# Substitutions in a minibinder against a ribonuclease P protein

The target is the ribonuclease P protein component from Verrucomicrobiota.

Target sequence: MRIPFLKPSRQSFSPKQKLRKSFEFERVKAKGHSYKADAFFAQVHHNPSTKIPRLGIIATRRLGNAIIRNRMKRIVREVFRKNSNLIIPEAEIIILPRKKMLNLEFSQIEEKFKELLEKLSLLS

Starting minibinder: QEELVFDFGDGDSERVRFLIEALEEILEENDEDLSEEDKEEINEELEALREEWTALQEAKEEEEEEQ

Structure prediction before any mutation:
């Protein structure tokens, strides 16, 4: 049995969250590019209609409890925030943290994020 | 700094489906760059997610029967 494509969820989300679901839906429709690092896996799409780069973070339950997963999300948000002015506005970046992320220093994670930007042609 | 940040809650079936598709694509597109340890990590995660997906579908069917 095929796993169905991702669909927008119920109206439990605000208009801002609907944009997030639309982002997810557009990614499924368009073929993306993938990247691997010790700290994270990533998927990237180019969306010509976006005017600012967009970030998605999805942490699996096996990474740890909510405290652990929220710490990983905070690290990713900070890396993205510090570098967002370097990223083309058409970029849609999904980060999947890995267990090793918390064993690495912030600068090591940031270095790999910049490598992702370079390798997948996301630098402005 | 007005980037859109997206995350799902735990147990959301859309999260599970997205993760399965994303990890499958990572395996397919990065075969040369993935170590055997990386592949094992991804496959273990996929197994767990597919089990979670099945459980979510069964719960959904039970809910529909109660309607």
């Amino acid at each position: 049995m095929r796993i169905p494509f991702l669909k927008p969820s119920r109206q439990s989300f605000s208009p801002k969250q609907k944009l997030r679901k639309s982002f997810e839906f557009e990614r499924v429709k368009a073929k993306g590019h993938s990247y691997k690092a010790d700290a994270f896996f990533a998927q990237v799409h180019h969306n010509p209609s976006t005017k600012i780069p967009r970030l998605g973070i999805i942490a699996t339950r096996r990474l740890g409890n909510a405290i652990i997963r929220n710490r990983m999300k905070r690290i990713v948000r900070e890396v993205f925030r510090k570098n967002s002015n370097l990223i083309i506005p058409e970029a849609e970046i999904i980060i999947l943290p890995r267990k090793k992320m918390l064993n690495l220093e912030f600068s090591q994670i940031e270095e790999k994020f910049k490598e992702l930007l370079e390798k997948l042609s996301l630098l402005s | 700094q007005e980037e859109l940040v997206f995350d799902f809650g735990d147990g959301d079936s859309e999260r599970v489906r997205f993760l399965i598709e994303a990890l499958e694509e990572i395996l397919e597109e990065n075969d040369e760059d993935l170590s055997e340890e990386d592949k094992e990590e991804i496959n273990e995660e996929l197994e767990a997610l597919r089990e979670e997906w099945t459980a979510l579908q069964e719960a959904k069917e039970e809910e529909e029967e109660e309607q």

Every structure and outcome here is a computational prediction, not a laboratory measurement.

1. Predicted effect on affinity of Gln1Arg with Glu25Gly: none, so the starting binder remains the working design. The binder's first residue goes from grazing target Ser84 to making no lasting contact. In helix 1, glycine gives up Glu25's hydrogen bond to target Gln43, while binder Val5 gains contact with target Leu55 and Phe80. That hydrogen bond appears dispensable at this stage.

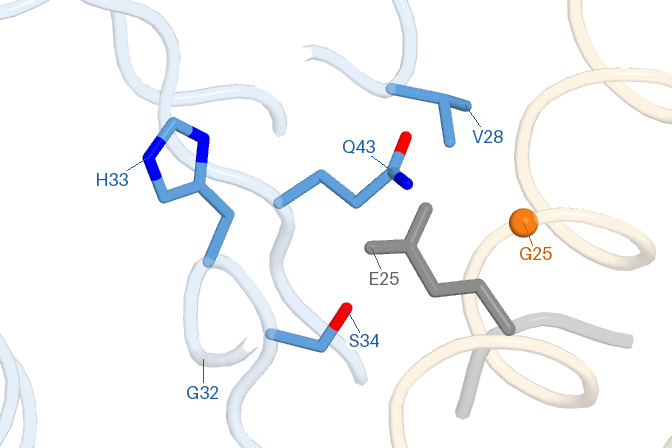
Glu25Gly near target Ser34 and Gln43, with the old side chain gray, the new one orange and target residues blue. Only one of the repeated predictions is pictured each time, with dashes for its possible hydrogen bonds; the text counts only contacts that most of the models share.

2. Phe6Tyr, Leu19Trp and Ile42Met render the binder far less sticky in the prediction, and are dropped. Originally, Phe6 in the binder's strand pairs its backbone with target Ile57 and touches Arg20, Leu19 in helix 1 meets target Ile58 and Thr60, and Ile42 in helix 2 meets target Phe41. The variant has no reliable placement, so crowding by the larger rings is only a guess.

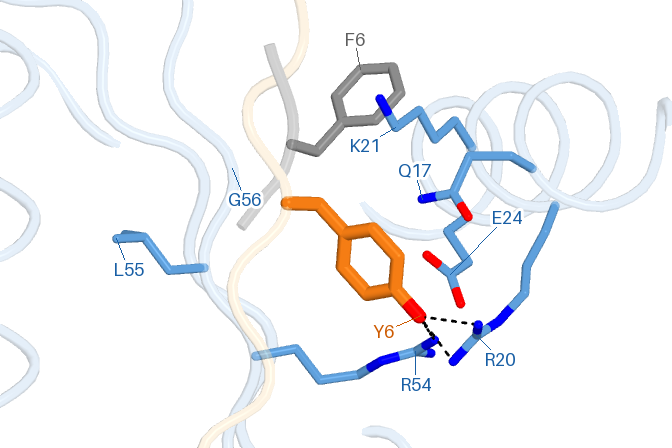
Phe6Tyr with target Arg20, Leu55 and Gly56.

3. Once Glu25Asp and Glu52Arg are made, the binder is expected to grip more loosely than the working design, which stays. The shorter aspartate loses the hydrogen bond to target Gln43, arginine in helix 2 loses the salt bridge to target Arg61, and the binder shifts. Since glycine was tolerated at position 25, the charge reversal is the likelier cause.

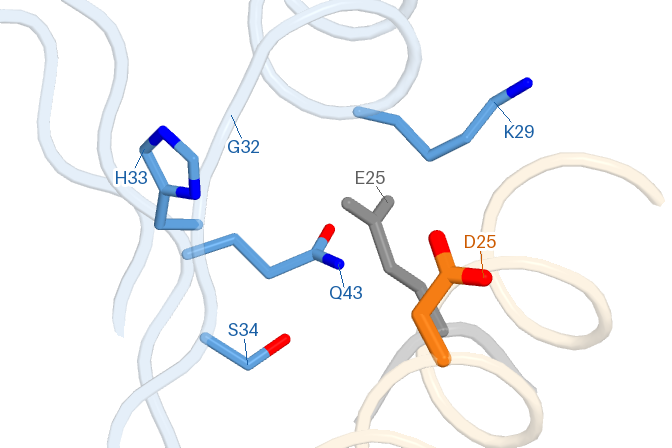
Glu25Asp with target Lys29, Ser34 and Gln43.

4. Against the target, the Arg17Gln, Asp33Tyr and Glu45Leu variant is predicted to perform far worse, and is discarded. Arg17 in helix 1 had touched target Ile3 and Leu6, and the backbone of loop residue Asp33 had bonded to target Lys36. Glu45 in helix 2 had a hydrogen bond to target Thr60 and a salt bridge to Arg62. Removing two acids may disfavor binding to this basic surface, but the variant's position is too uncertain to tell.

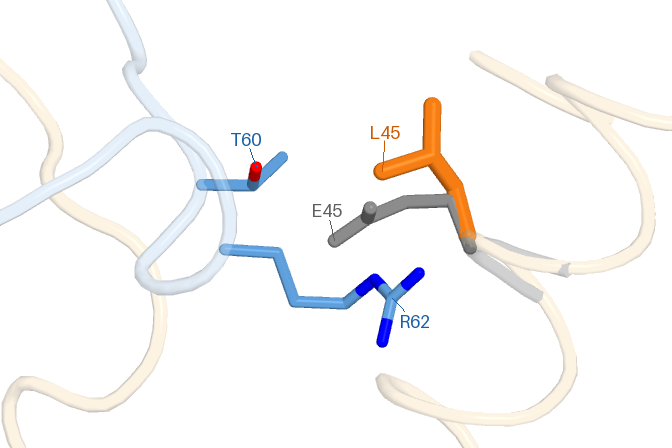
Glu45Leu, with the variant laid onto the earlier pose, beside target Thr60 and Arg62.

5. After Phe8Ile, Leu19Met and Glu45Ala, the modelled binder holds on more tightly, and this becomes the working design. Loop residue 8 loses its faint contacts, while Met19 keeps target Ile58 but leaves Thr60. Ala45 trades glutamate's polar bonds for contact with target Arg62 and Leu96. The binder resettles, bringing its Leu23 against target Ile58 and forming hydrogen bonds from Glu25 to target His45 and from Asn30 to target Ser34. A small residue at 45 may allow this seating, although no substitution is tested alone.

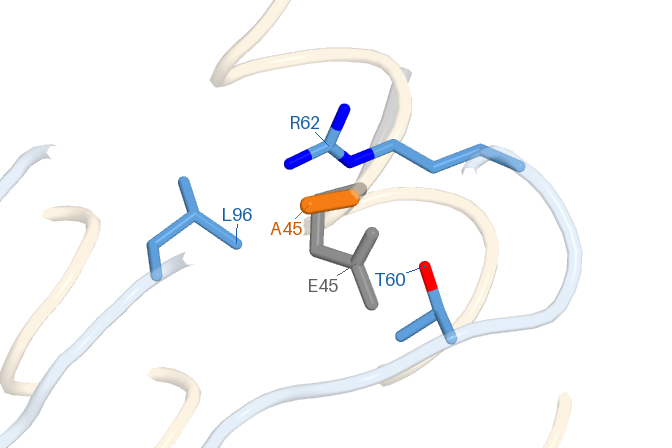
Glu45Ala, with the old binder laid onto the new pose, beside target Thr60, Arg62 and Leu96.

6. Expected effect on affinity of Phe6Tyr with Leu49Arg: strongly detrimental, so neither is kept. In the working design, Phe6 lies on target Gly56, and Leu49 in helix 2 rests against target Ile58 and Thr60. No trustworthy complex emerges for the variant. Burying a hydroxyl or a charge at these contacts could be costly. Tyr6 has now appeared in two poor variants, always with other changes.

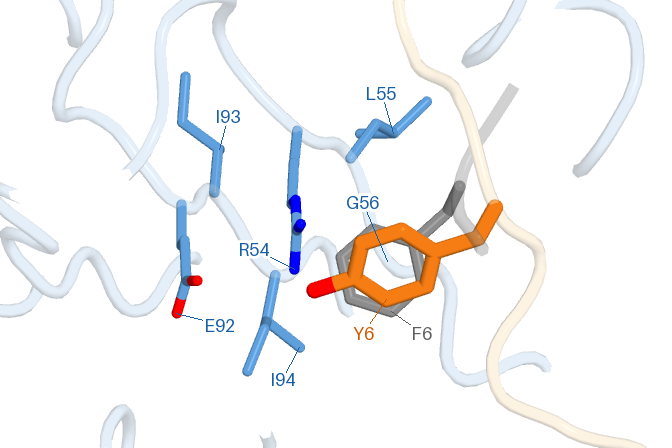
Phe6Tyr with target Leu55, Gly56 and Ile94.

7. Glu29Gln and Thr54Val make the binder stickier in the model, and both carry forward. Gln29, late in helix 1, keeps the hydrogen bond to the backbone of target Gly32 and adds bonds to Ser34 and Gln43 as the binder shifts. An amide can both donate and accept hydrogen bonds, which plausibly suits these neutral partners. Position 54 in helix 2 makes no persistent contact either way, though an indirect contribution remains possible.

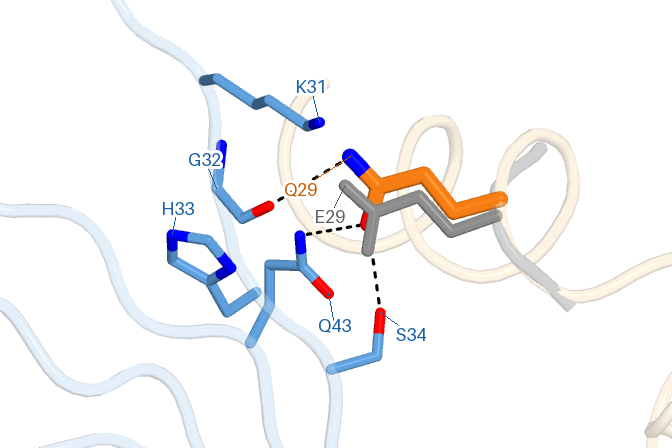
Glu29Gln, with the old binder laid onto the new pose, beside target Gly32, Ser34 and Gln43.

8. Once Val5Ile and Ala22Ser are made, the binder is predicted to grip more tightly, giving a new working design. In the strand, Ile5 retains target Leu55, Arg77 and Phe80 and also reaches Arg81, suggesting that its extra carbon fills the site better. Ser22 in helix 1 touches target Gln43 and Ile94, as alanine did. The pose adjusts, adding a backbone bond from binder Leu4 to target Pro53 and contacts from binder Glu25 and Glu28 to target Lys31, the latter a salt bridge.

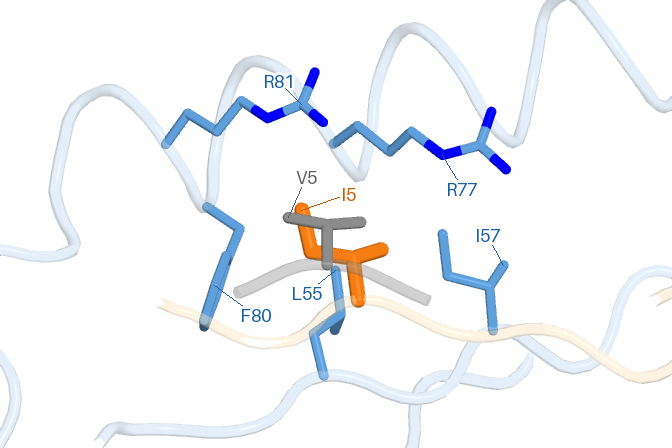
Val5Ile with target Leu55, Arg77, Phe80 and Arg81.

9. The Glu2Ser, Glu3Gln and Phe18Tyr variant is computed to perform on par with the working design, and is not adopted. In the opening loop, Ser2 only brushes target Ile52, where glutamate had packed, and Gln3 exchanges a salt bridge with target Arg81 for a hydrogen bond to Ser84. Tyr18 in helix 1 keeps its packing on target His45, Glu92 and Ile94 and adds hydrogen bonds to the first two. These gains may be offset by losses, including Ile5's contact with target Arg81.

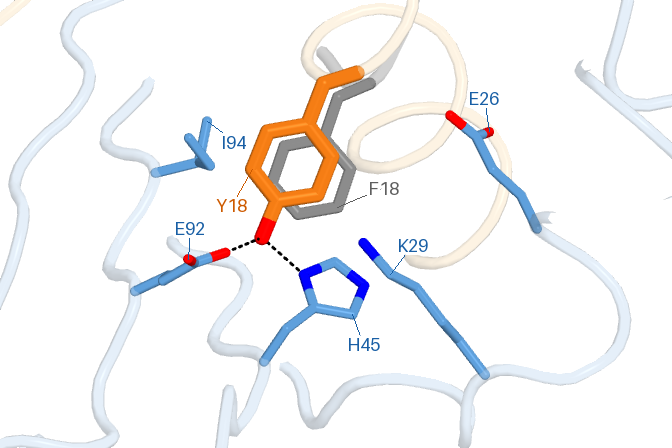
Phe18Tyr with target His45, Glu92 and Ile94.

10. After Leu4Pro and Ala48Glu, the binder is expected to hold on about as tightly as the working design, which is unchanged. Proline has no backbone NH, and the strand loses its bond to target Pro53 while keeping the one to Leu55. Glu48 in helix 2 still touches target Thr60 and adds a salt bridge and a hydrogen bond with Arg61. The two effects may cancel.

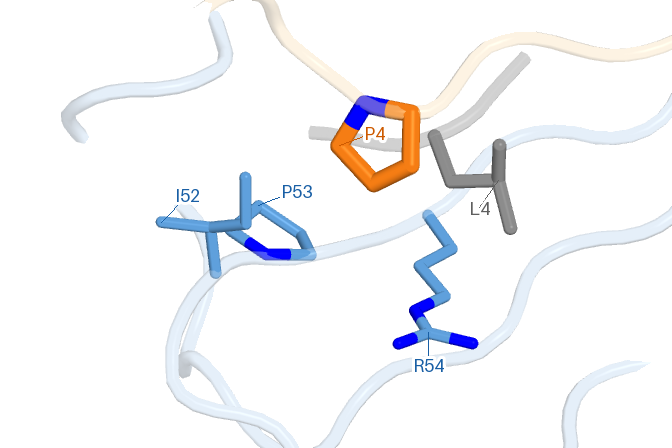
Leu4Pro with target Ile52, Pro53 and Arg54.

11. Predicted effect on affinity of Glu3Gln, Met19Phe and Lys60Ile: strongly detrimental, and the set is dropped. Gln3 again swaps its salt bridge for a bond to target Ser84, and position 60 in helix 2 stays clear of the target. Phe19 leaves target Gly56 and spreads across Phe41, Ala42, Gln43, Ile58, Ile94 and Leu96. The binder moves, and its Ile5, Phe6 and Asp7 lose contact with target Arg81, Ile94 and Ile57, respectively. The ring may be too bulky: touching more residues need not mean fitting better.

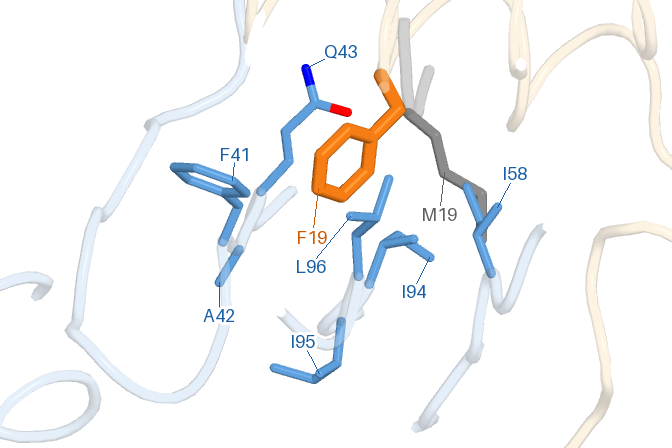
Met19Phe, with the old binder laid onto the new pose, beside target Phe41, Ile58, Ile94 and Leu96.

12. Glu3Pro, Ile5Val and Gln29His leave the binder less sticky in the prediction, and are not retained. Pro3 cannot form the salt bridge to target Arg81, Val5 no longer reaches target Phe80 or Arg81, and His29 loses all of glutamine's hydrogen bonds. The pose also shifts. This is consistent with Ile5 and Gln29 being useful, without separating their contributions.

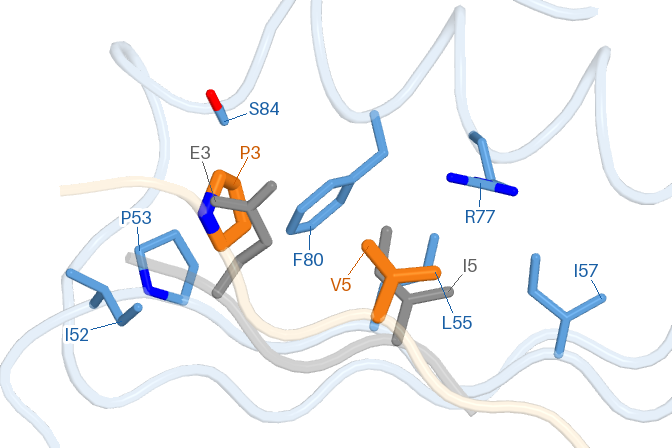
Ile5Val and Glu3Pro with target Leu55, Arg77 and Phe80.

13. Once Glu61Lys and Glu63Arg are made, the modelled binder grips far more loosely, so the working design stands. Neither position, late in helix 2, contacts the target steadily before or after. Yet the binder shifts and loses the same Ile5, Phe6 and Asp7 contacts as in variant 11. Direct contacts at the substituted sites cannot explain this; weaker long-range attraction to the basic target might.

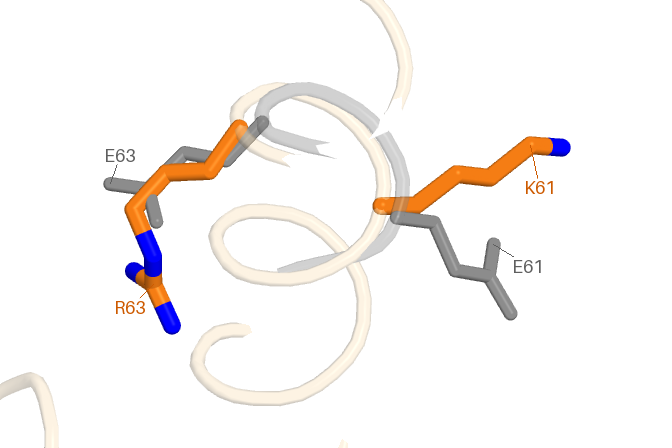
Glu61Lys and Glu63Arg, with the old binder laid onto the new pose and no target residue near enough to draw.

14. The Arg17Gly and Asp38Glu variant is predicted to perform on par with the working design, and is set aside. Position 17 by now has no stable target contact to lose. In helix 2, Glu38 preserves aspartate's salt bridges to target Lys36 and Arg98 and its contact with Phe41, so either acid seems to serve.

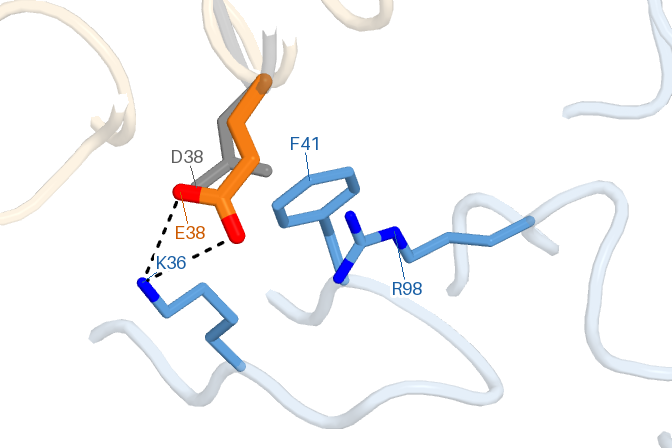
Asp38Glu with target Lys36, Phe41 and Arg98.

15. After Met19Leu, Glu28Asp and Glu61Arg, the binder is computed to hold on more loosely, and none is carried forward. Leu19 keeps target Ile58 but exchanges Gly56 for Ile94. The shorter Asp28 in helix 1 loses the salt bridge to target Lys31, and binder Arg61 makes no lasting contact. Altered packing, the lost bridge and the added positive charge could each contribute.

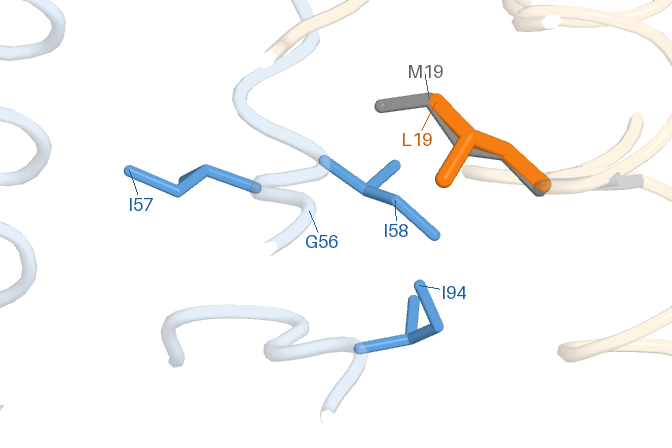
Met19Leu with target Gly56, Ile58 and Ile94.

16. Expected effect on affinity of Leu34Met with Glu63Ala: none, and the working design stays. Loop residue 34 only skims target Phe41 as either leucine or methionine, and position 63 remains out of contact. Removing this one distant charge appears tolerable.

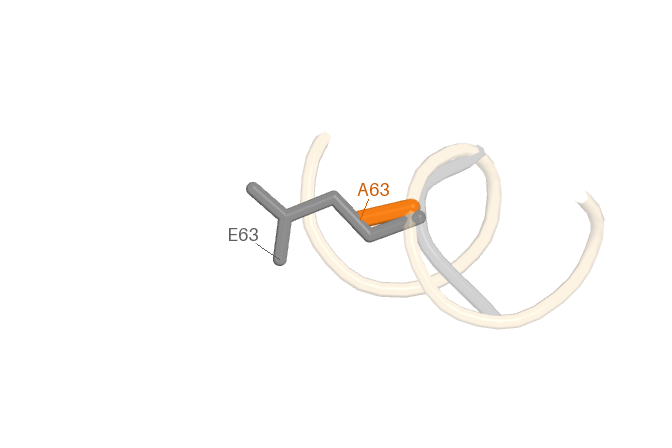
Glu63Ala, with the old binder laid onto the new pose and no target residue near enough to draw.

The best design overall is variant 8, which carries Val5Ile, Phe8Ile, Leu19Met, Ala22Ser, Glu29Gln, Glu45Ala and Thr54Val. It is predicted to bind far better than the starting binder, with a confidently modelled interface.

Final sequence: QEELIFDIGDGDSERVRFMIESLEEILEQNDEDLSEEDKEEINEALEALREEWVALQEAKEEEEEEQ

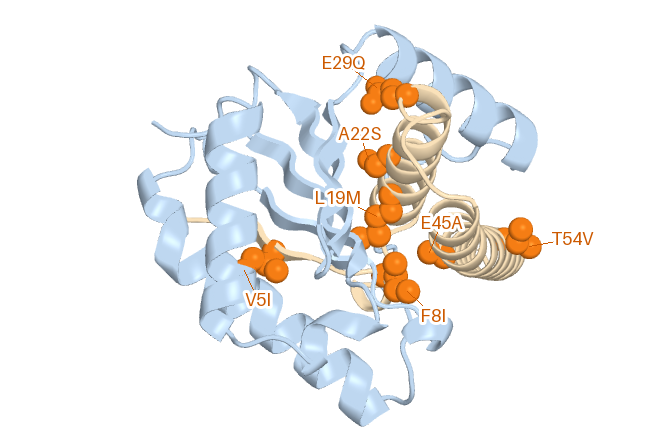
The final complex, with the target pale blue, the binder pale orange and side chains that differ from the start as orange spheres.

For this target, the predictions favor a binder strand at positions 4 to 6 that pairs with the backbone of target Pro53, Leu55 and Ile57. Isoleucine suits position 5, beside target Phe80, and phenylalanine suits position 6, over target Gly56. Around target Ile58, Ile94 and Leu96, they favor binder Met19, Leu23 and Leu49, an aromatic ring at 18, and small residues at 22 and 45.

At the edges, the predictions favor glutamine at binder position 29 for target Gly32, Ser34 and Gln43, with Glu25 and Asn30 adding hydrogen bonds nearby. Acids at binder positions 3, 7, 28, 38 and 41 meet the target's lysines and arginines, though not every salt bridge appears essential.

The changes to avoid, each seen only in combination with others, are large rings at 19, tyrosine at 6, arginine at 49, and switches from acidic to basic residues in helix 2, even far from the interface.